How does a small protein grip the edge of a β-strand? The backbone there offers hydrogen bonds, but water can satisfy those too, so a binder must align with them while fitting its side chains to a surface of both nonpolar and charged groups. That is the problem posed by a gamma-butyrobetaine hydroxylase-like N-terminal domain-containing protein from Alphaproteobacteria. Every structure and binding effect here is inferred by computation rather than observed.

The target sequence is: MPNTDAETVARPWPVELVFQASAKSLRARFDDGMTFEIPYELLRVESPSAEVQGHSAAGKKWVAGKGDVGVLRAEPVGRYAVRLIFDDGHDSGIFTWDWLYRLGRDQDRLLADYRRAVGET

Our first incumbent, the design to beat, is a 63-residue minibinder: MVRLLKVEVLPSEDDPNKYLLEYTVREGDDITIYAKPDIDKEKLPEAVRKAFEELIKRGLKLN

Predicted structure:
């Protein structure tokens, strides 16, 4: 039988978020059955912080050289987000569950866009 | 070693009888956040107890 209409669920909720130091990735399992492996590099370069995103799309900063970045701390903020403290000093990103889900779902495209923006490879 | 870093019990914005249990654990260099939404108010103490029991089985020490 078909699943319940997925469009009736406004926001998938995380069940388990594992920040894996050795793999340098977040394994994010959501209550819709999806599990994503999100590289720390992607979390860092797509941080929702104004420092990265700017105040408009034209102001976005494409930070290079984050292939080995680590996460020192992950602290829940309210009901809907987590603050990440990266070992390169970036600590101003508050990642909503929606933001994490989008990163997981769209990571191939986002990483391709990033690599294009910071280089010719 | 397993360390319990934070436990939060937050009411639902949509249903005053529902709660979110959120807890953060460090094991070695890894950090895990667990979230259990939609817990009935009356079942909160048991949900917290079960979370602690699971953490103790994994190595949480309460010295």
């Amino acid at each position: 039988m078909p699943n319940t209409d997925a469009e009736t669920v406004a926001r998938p909720w995380p069940v388990e978020l594992v920040f894996q130091a050795s793999a340098k990735s977040l394994r994010a399992r959501f209550d819709d059955g999806m599990t994503f492996e999100i590289p720390y590099e992607l979390l860092r370069v797509e941080s929702p912080s104004a420092e990265v995103q700017g105040h408009s799309a034209a102001g976005k900063k494409w930070v290079a050289g984050k292939g080995d970045v680590g996460v020192l701390r992950a602290e829940p903020v309210g009901r809907y987000a987590v603050r990440l403290i990266f070992d390169d000093g970036h600590d101003s990103g508050i990642f909503t569950w929606d933001w994490l889900y989008r990163l997981g779902r769209d990571q191939d495209r986002l990483l391709a866009d990033y690599r294009r923006a910071v280089g010719e490879t | 070693m397993v360390r319990l870093l934070k436990v939060e019990v937050l009411p639902s914005e949509d249903d005053p009888n529902k709660y979110l249990l959120e807890y953060t654990v460090r094991e070695g260099d890894d950090i895990t956040i667990y979230a259990k939404p939609d817990i009935d108010k009356e079942k909160l103490p048991e949900a917290v107890r079960k979370a602690f029991e699971e953490l103790i089985k994994r190595g949480l020490k309460l010295n």

Its third strand pairs with the target, binder residues Ile31, Ile33 and Ala35 making backbone hydrogen bonds to target Phe19, Leu17 and Val15, respectively. Other binder side chains reach the target's Trp13 and Arg79 loops.

Do E22M and I33Y reduce the predicted affinity? Yes, sharply. Met22 settles against target Ala74 and Pro76, but Tyr33 pairs with target Phe19 where isoleucine paired with Leu17. The binder shifts and loses its backbone bond to target Val15, suggesting a disturbed strand register.

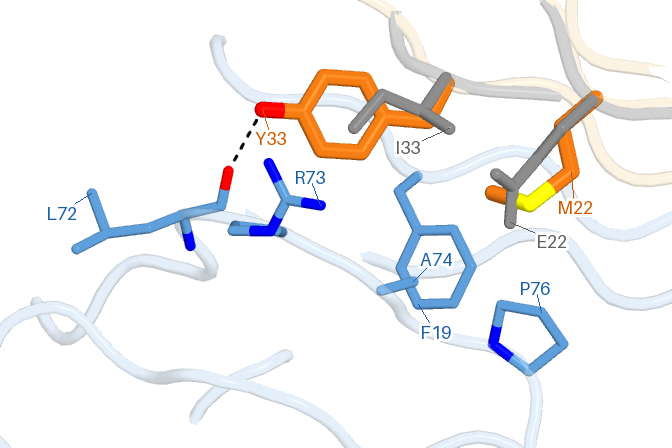
I33Y and E22M near target Phe19, Leu72 and Pro76, with the old binder overlaid on the new pose, old side chains gray, new ones orange and target residues blue. Each close-up shows one of several predicted models, with close polar atoms joined by dashes; the description keeps to bonds found in a majority of the models.

If the binder carried I33M and A35G, would its modelled binding get stronger? No, it would weaken. Both positions keep their backbone bonds, and Met33 adds target Ala74 to isoleucine's contacts, though binder Ile31 leaves target Arg73. Methionine and glycine are both flexible, which may make the strand costlier to order.

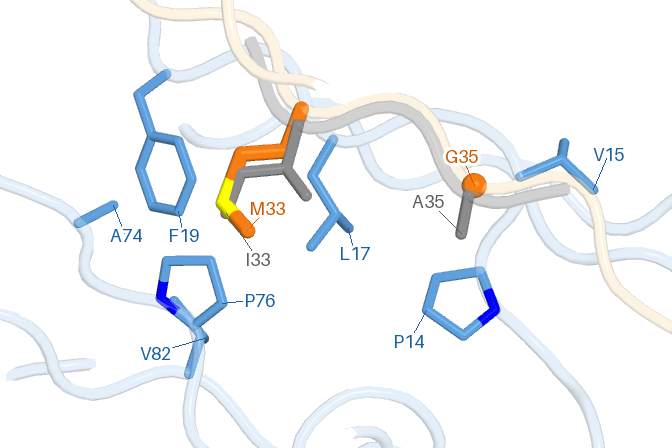
I33M and A35G beside target Val15, Leu17, Pro76 and Val82.

Could L20V, E22A and I31E give a tighter predicted hold? No, a looser one. The binder docks differently: position 20 trades target Trp13 and Arg79 for Pro76, and Ala22 makes no lasting contact. Glu31 pairs with target Ala21 instead of Phe19 and gives up isoleucine's packing.

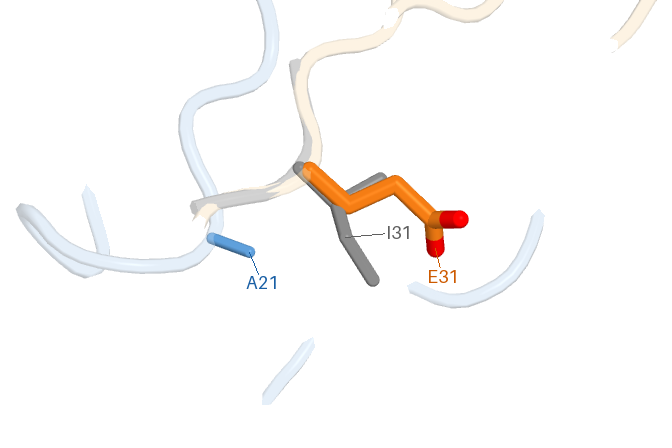
I31E beside target Ala21, with the old binder overlaid on the new pose.

Do D29N, I33P and P37G strengthen the computed binding? No, it gets much weaker, and the mutant cannot be placed reliably. Proline lacks the amide hydrogen used in strand pairing, a plausible liability opposite target Leu17, although the other mutations may contribute.

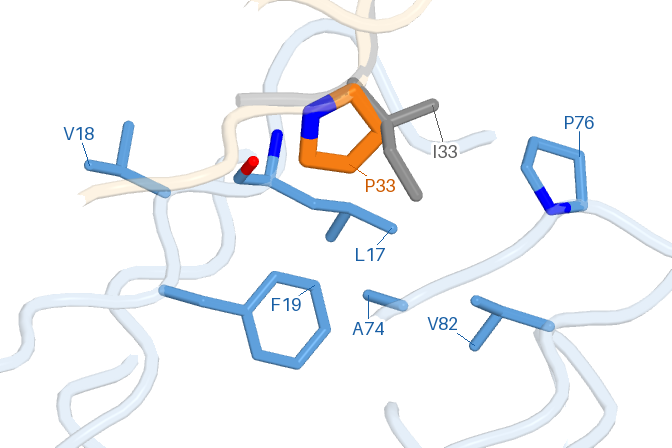
I33P near target Leu17 and Pro76, with the mutant overlaid on the earlier pose.

With T24W, D30Y and P37F, would you expect a stronger or weaker binder? Far weaker, by prediction. Aromatic rings replace smaller side chains that lay near target Pro76, Gln20 and Trp13. Crowding is conceivable, but no trustworthy complex emerges to show it.

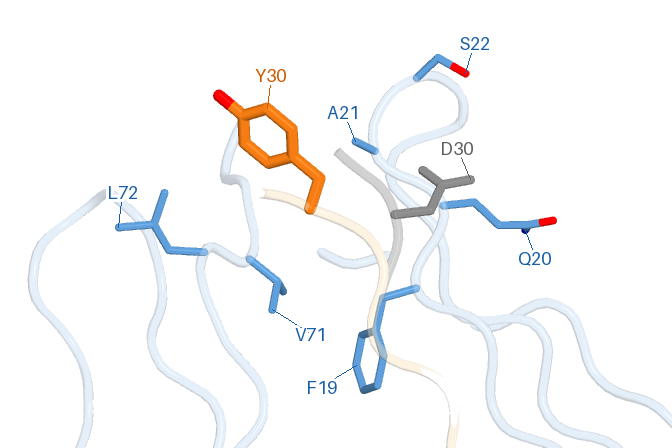
D30Y near target Gln20, Ala21 and Ser22.

Do D30H, I31M and P37V lower the modelled affinity? Yes, greatly. His30 loses aspartate's hydrogen bond to the backbone of target Ala21, while Met31 keeps the strand pairing and Val37 still meets target Trp13. Such modest contact changes do not explain so large a drop.

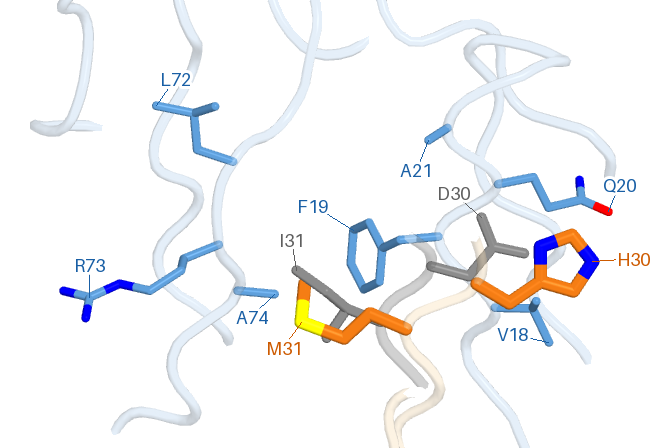
I31M and D30H among target Val18, Phe19, Gln20 and Arg73.

If the binder carried V25I and A35Q, would predicted binding get stronger? Yes, it would. Ala35 offered only a backbone bond to target Val15. Gln35 keeps that, hydrogen-bonds to target Trp13, and lies against Trp13, Pro14 and Trp97. Glutamine seems to suit this spot, with methylenes for packing and an amide for bonding. Binder Tyr34 also gains a hydrogen bond to target Glu16. Position 25 has no persistent target contact before or after, but an effect through the fold remains possible. This mutant becomes the incumbent.

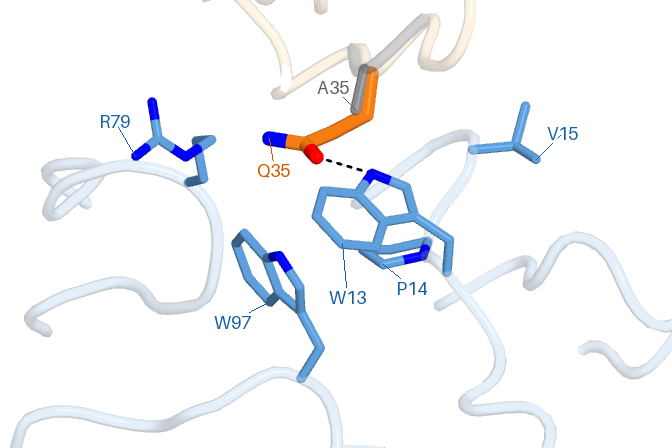
A35Q with target Trp13, Pro14, Val15 and Trp97.

Could L10M, I31K and Y34P tighten the new incumbent's modelled hold? No, it is far looser, with no dependable placement. The original residues met target Arg79, Phe19 and Glu16, respectively. A charge beside a nonpolar ring and a proline within the pairing strand are both reasonable suspects.

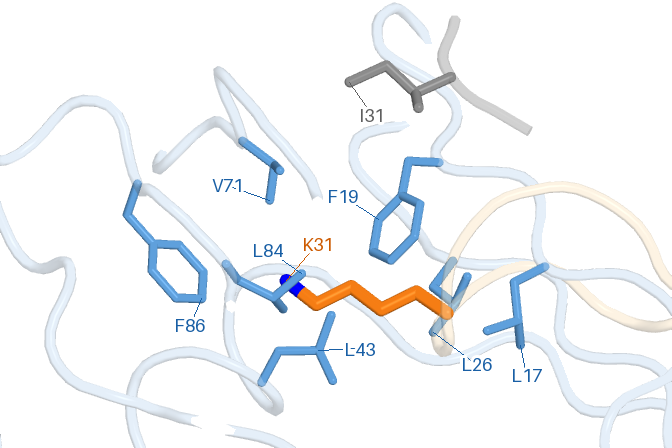
I31K near target Leu17, Phe19 and Val71, with the mutant overlaid on the earlier pose.

Do D29Y, D30Y and Q35W strengthen predicted binding? No, it falls steeply. Trp35 reaches target Pro14, Leu17 and Trp97 but loses glutamine's bonds to Trp13 and Val15, and binder Leu20 and Pro37 also leave target Trp13. Tyr30 drops the bond to target Ala21, while position 29 stays peripheral. Added bulk apparently cannot replace these interactions.

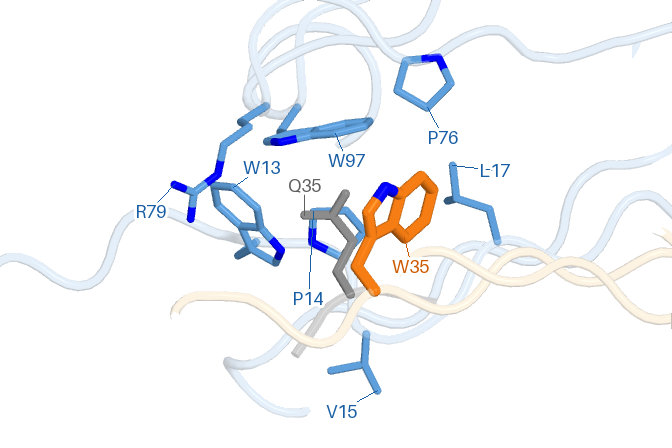
Q35W among target Trp13, Pro14, Leu17 and Trp97.

Would you call the E22N and Y34Q mutant stronger or weaker? Neither; its computed binding is comparable. Asn22 only grazes target Pro76, where glutamate packed, but Gln34 reproduces tyrosine's packing and hydrogen bond with target Glu16. The ring therefore looks dispensable. The incumbent stays.

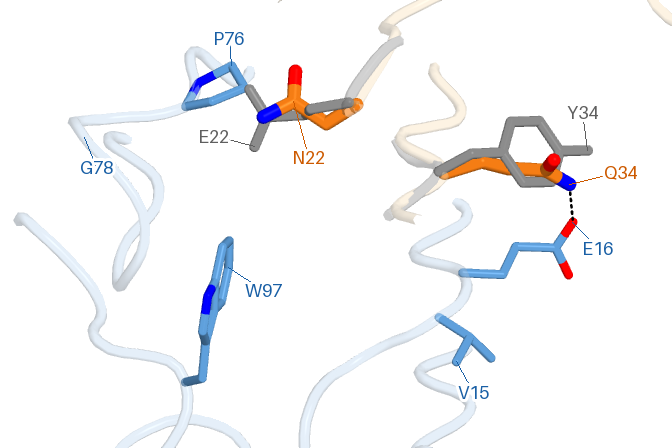
Y34Q and E22N near target Glu16 and Pro76.

Do E13Y and I33W reduce the expected affinity? Yes, they do. Trp33 keeps its backbone bond and spreads beyond target Pro76 onto neighbours including Phe19 and Val82. However, Tyr13 largely loses glutamate's contact with target Arg79, and binder Gln35 loses its bond to target Trp13. More contact locally need not improve the whole interface.

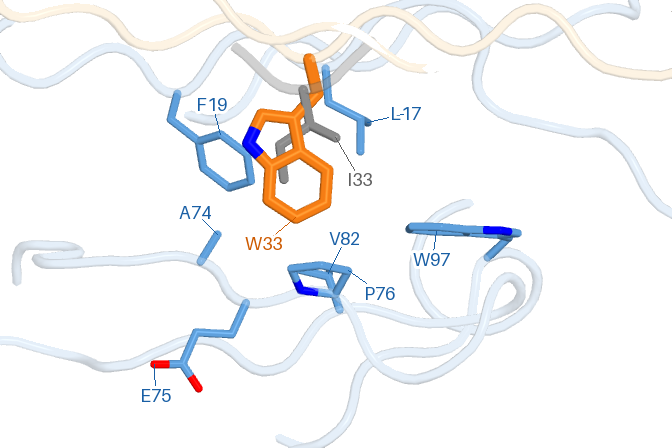
I33W among target Leu17, Phe19, Pro76 and Val82.

If the binder carried D30S, Y34H and P37V, would modelled binding get stronger? No, it would weaken greatly. Ser30 and His34 lose their predecessors' hydrogen bonds to target Ala21 and Glu16. Val37 stays on target Trp13, but the binder shifts and its Leu20 leaves target Trp13 and Arg79, so the damage may be distributed.

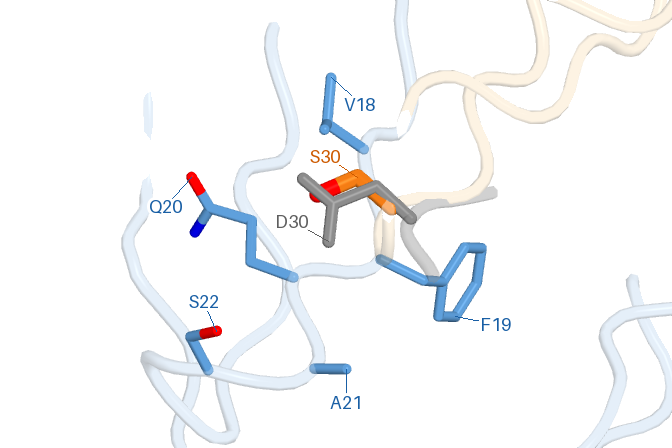
D30S near target Val18, Gln20 and Ala21.

Could L10R and I33A give a tighter computed hold? No, a much looser one. Ala33 keeps the backbone pairing but no longer reaches target Pro76. Arg10 barely meets target Arg79, where leucine rested, and binder Pro11, Glu13 and Leu20 lose that arginine too. Charge repulsion and lost nonpolar packing could both contribute.

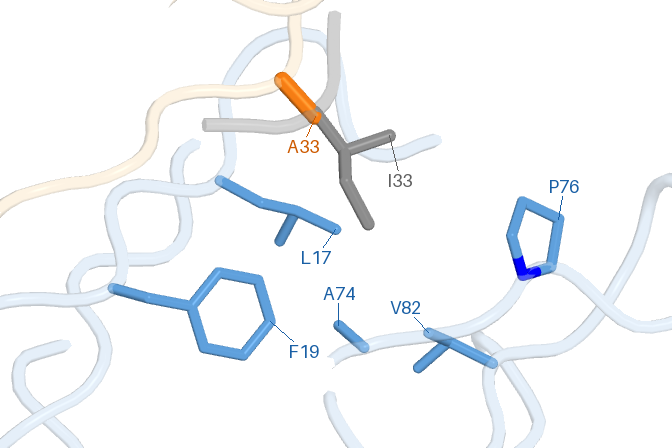
I33A near target Leu17, Pro76 and Val82.

Do I31W and I33E strengthen predicted binding? No, it gets far weaker. Both backbone pairings survive, and Trp31 extends to target Val71 and Leu72. Glu33, however, loses isoleucine's packing on target Pro76, and its charge probably suits this nonpolar patch poorly.

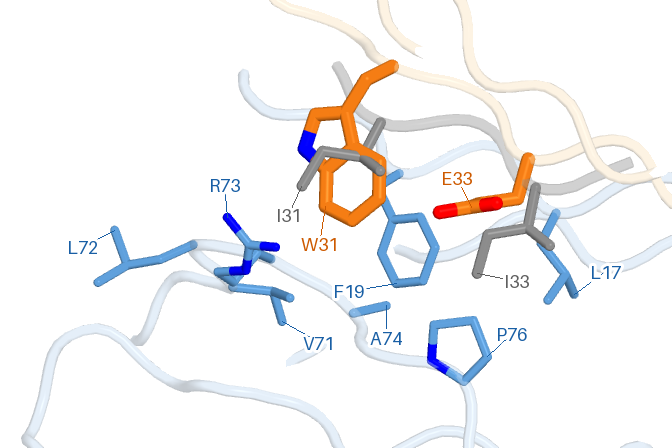
I31W and I33E among target Leu17, Phe19, Leu72 and Pro76.

With L10E and T32Y, is the predicted binder stronger or weaker? Neither, so the incumbent remains. Tyr32 rests on target Val18 as threonine did. Glu10 loses most of leucine's contact with target Arg79 and forms no salt bridge: opposite charges nearby do not guarantee one.

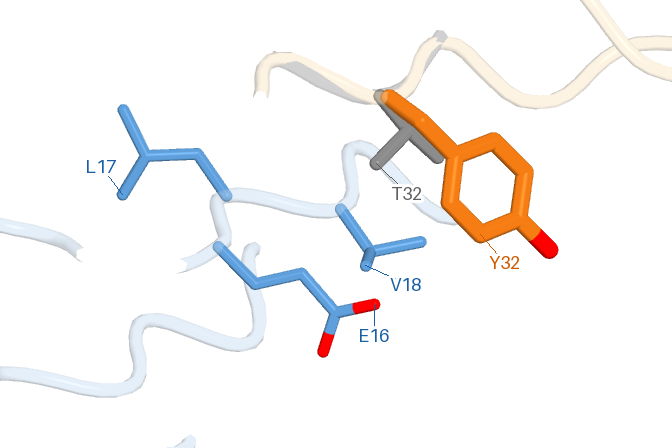
T32Y beside target Glu16, Leu17 and Val18.

Do E13D, D30I and Y34R reduce the modelled affinity? No, they leave it about as is, and are not kept. Asp13 and Arg34 turn existing contacts with target Arg79 and Glu16 into salt bridges, and Asp13 bonds to target Tyr80. Ile30 loses the bond to target Ala21, so gains and losses may cancel.

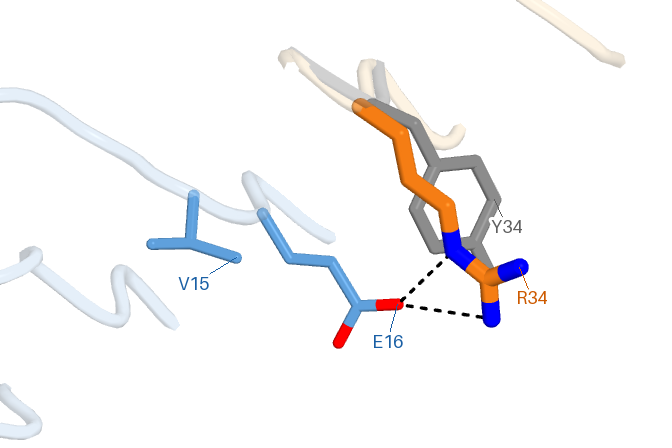
Y34R beside target Val15 and Glu16.

If the binder carried E13P, D29G and P37K, would predicted binding get stronger? Yes, it would. Binder position 13 leaves target Arg79 to lie against Trp13 and Tyr80. Proline's ring may suit those aromatics while stiffening its own loop. Gly29 remains marginal and Lys37 keeps the contact with target Trp13, while binder Leu20 leaves that tryptophan and Tyr34 loses its bond to target Glu16. No single mutation can claim the gain, and all three are kept.

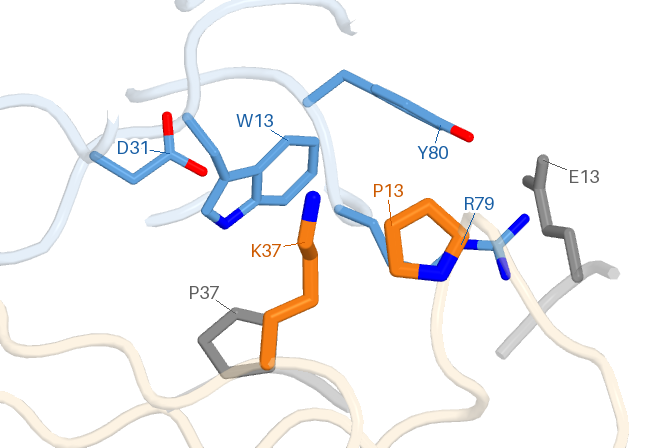
E13P and P37K near target Trp13, Arg79 and Tyr80, with the old binder overlaid on the new pose.

This mutant is the best overall, carrying E13P, V25I, D29G, A35Q and P37K. Its interface is confidently modelled, and it is predicted to bind far better than the start: MVRLLKVEVLPSPDDPNKYLLEYTIREGGDITIYQKKDIDKEKLPEAVRKAFEELIKRGLKLN

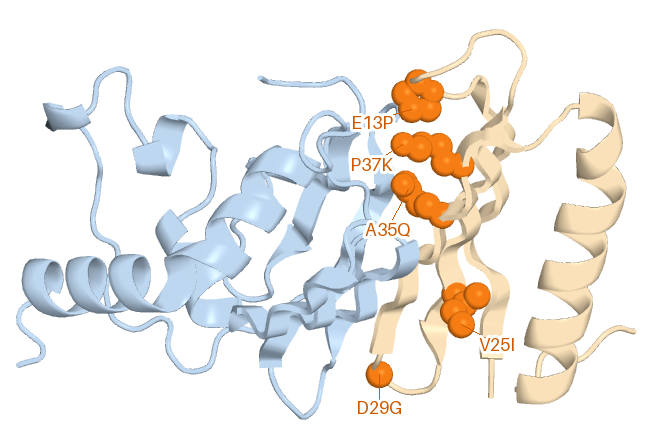
The final complex, with the target pale blue, the binder pale orange and side chains that differ from the start as orange spheres.

So what does this target want? The predictions favor a binder strand whose positions 31, 33 and 35 pair with target Phe19, Leu17 and Val15. They favor isoleucine at 31 and 33, against target Phe19 and Pro76; every mutant replacing either fares worse, although always alongside other mutations. At binder position 35 they favor glutamine, reaching target Trp13 and Trp97, over glycine or tryptophan.

Around that strand, the favored binder sets Leu10 and Leu20 against target Arg79, Pro13 against target Trp13 and Tyr80, and Lys37 against that same tryptophan. Its Arg26 and Asp30 bond to the target backbone, though Asp30 appears replaceable in some combinations. Binder position 32 tolerates tyrosine, and 34 accepts tyrosine, glutamine or arginine facing target Glu16. The predictions argue against proline within the pairing stretch, charge or extra bulk at 31 and 33, and gaining side-chain contact at the expense of backbone pairing.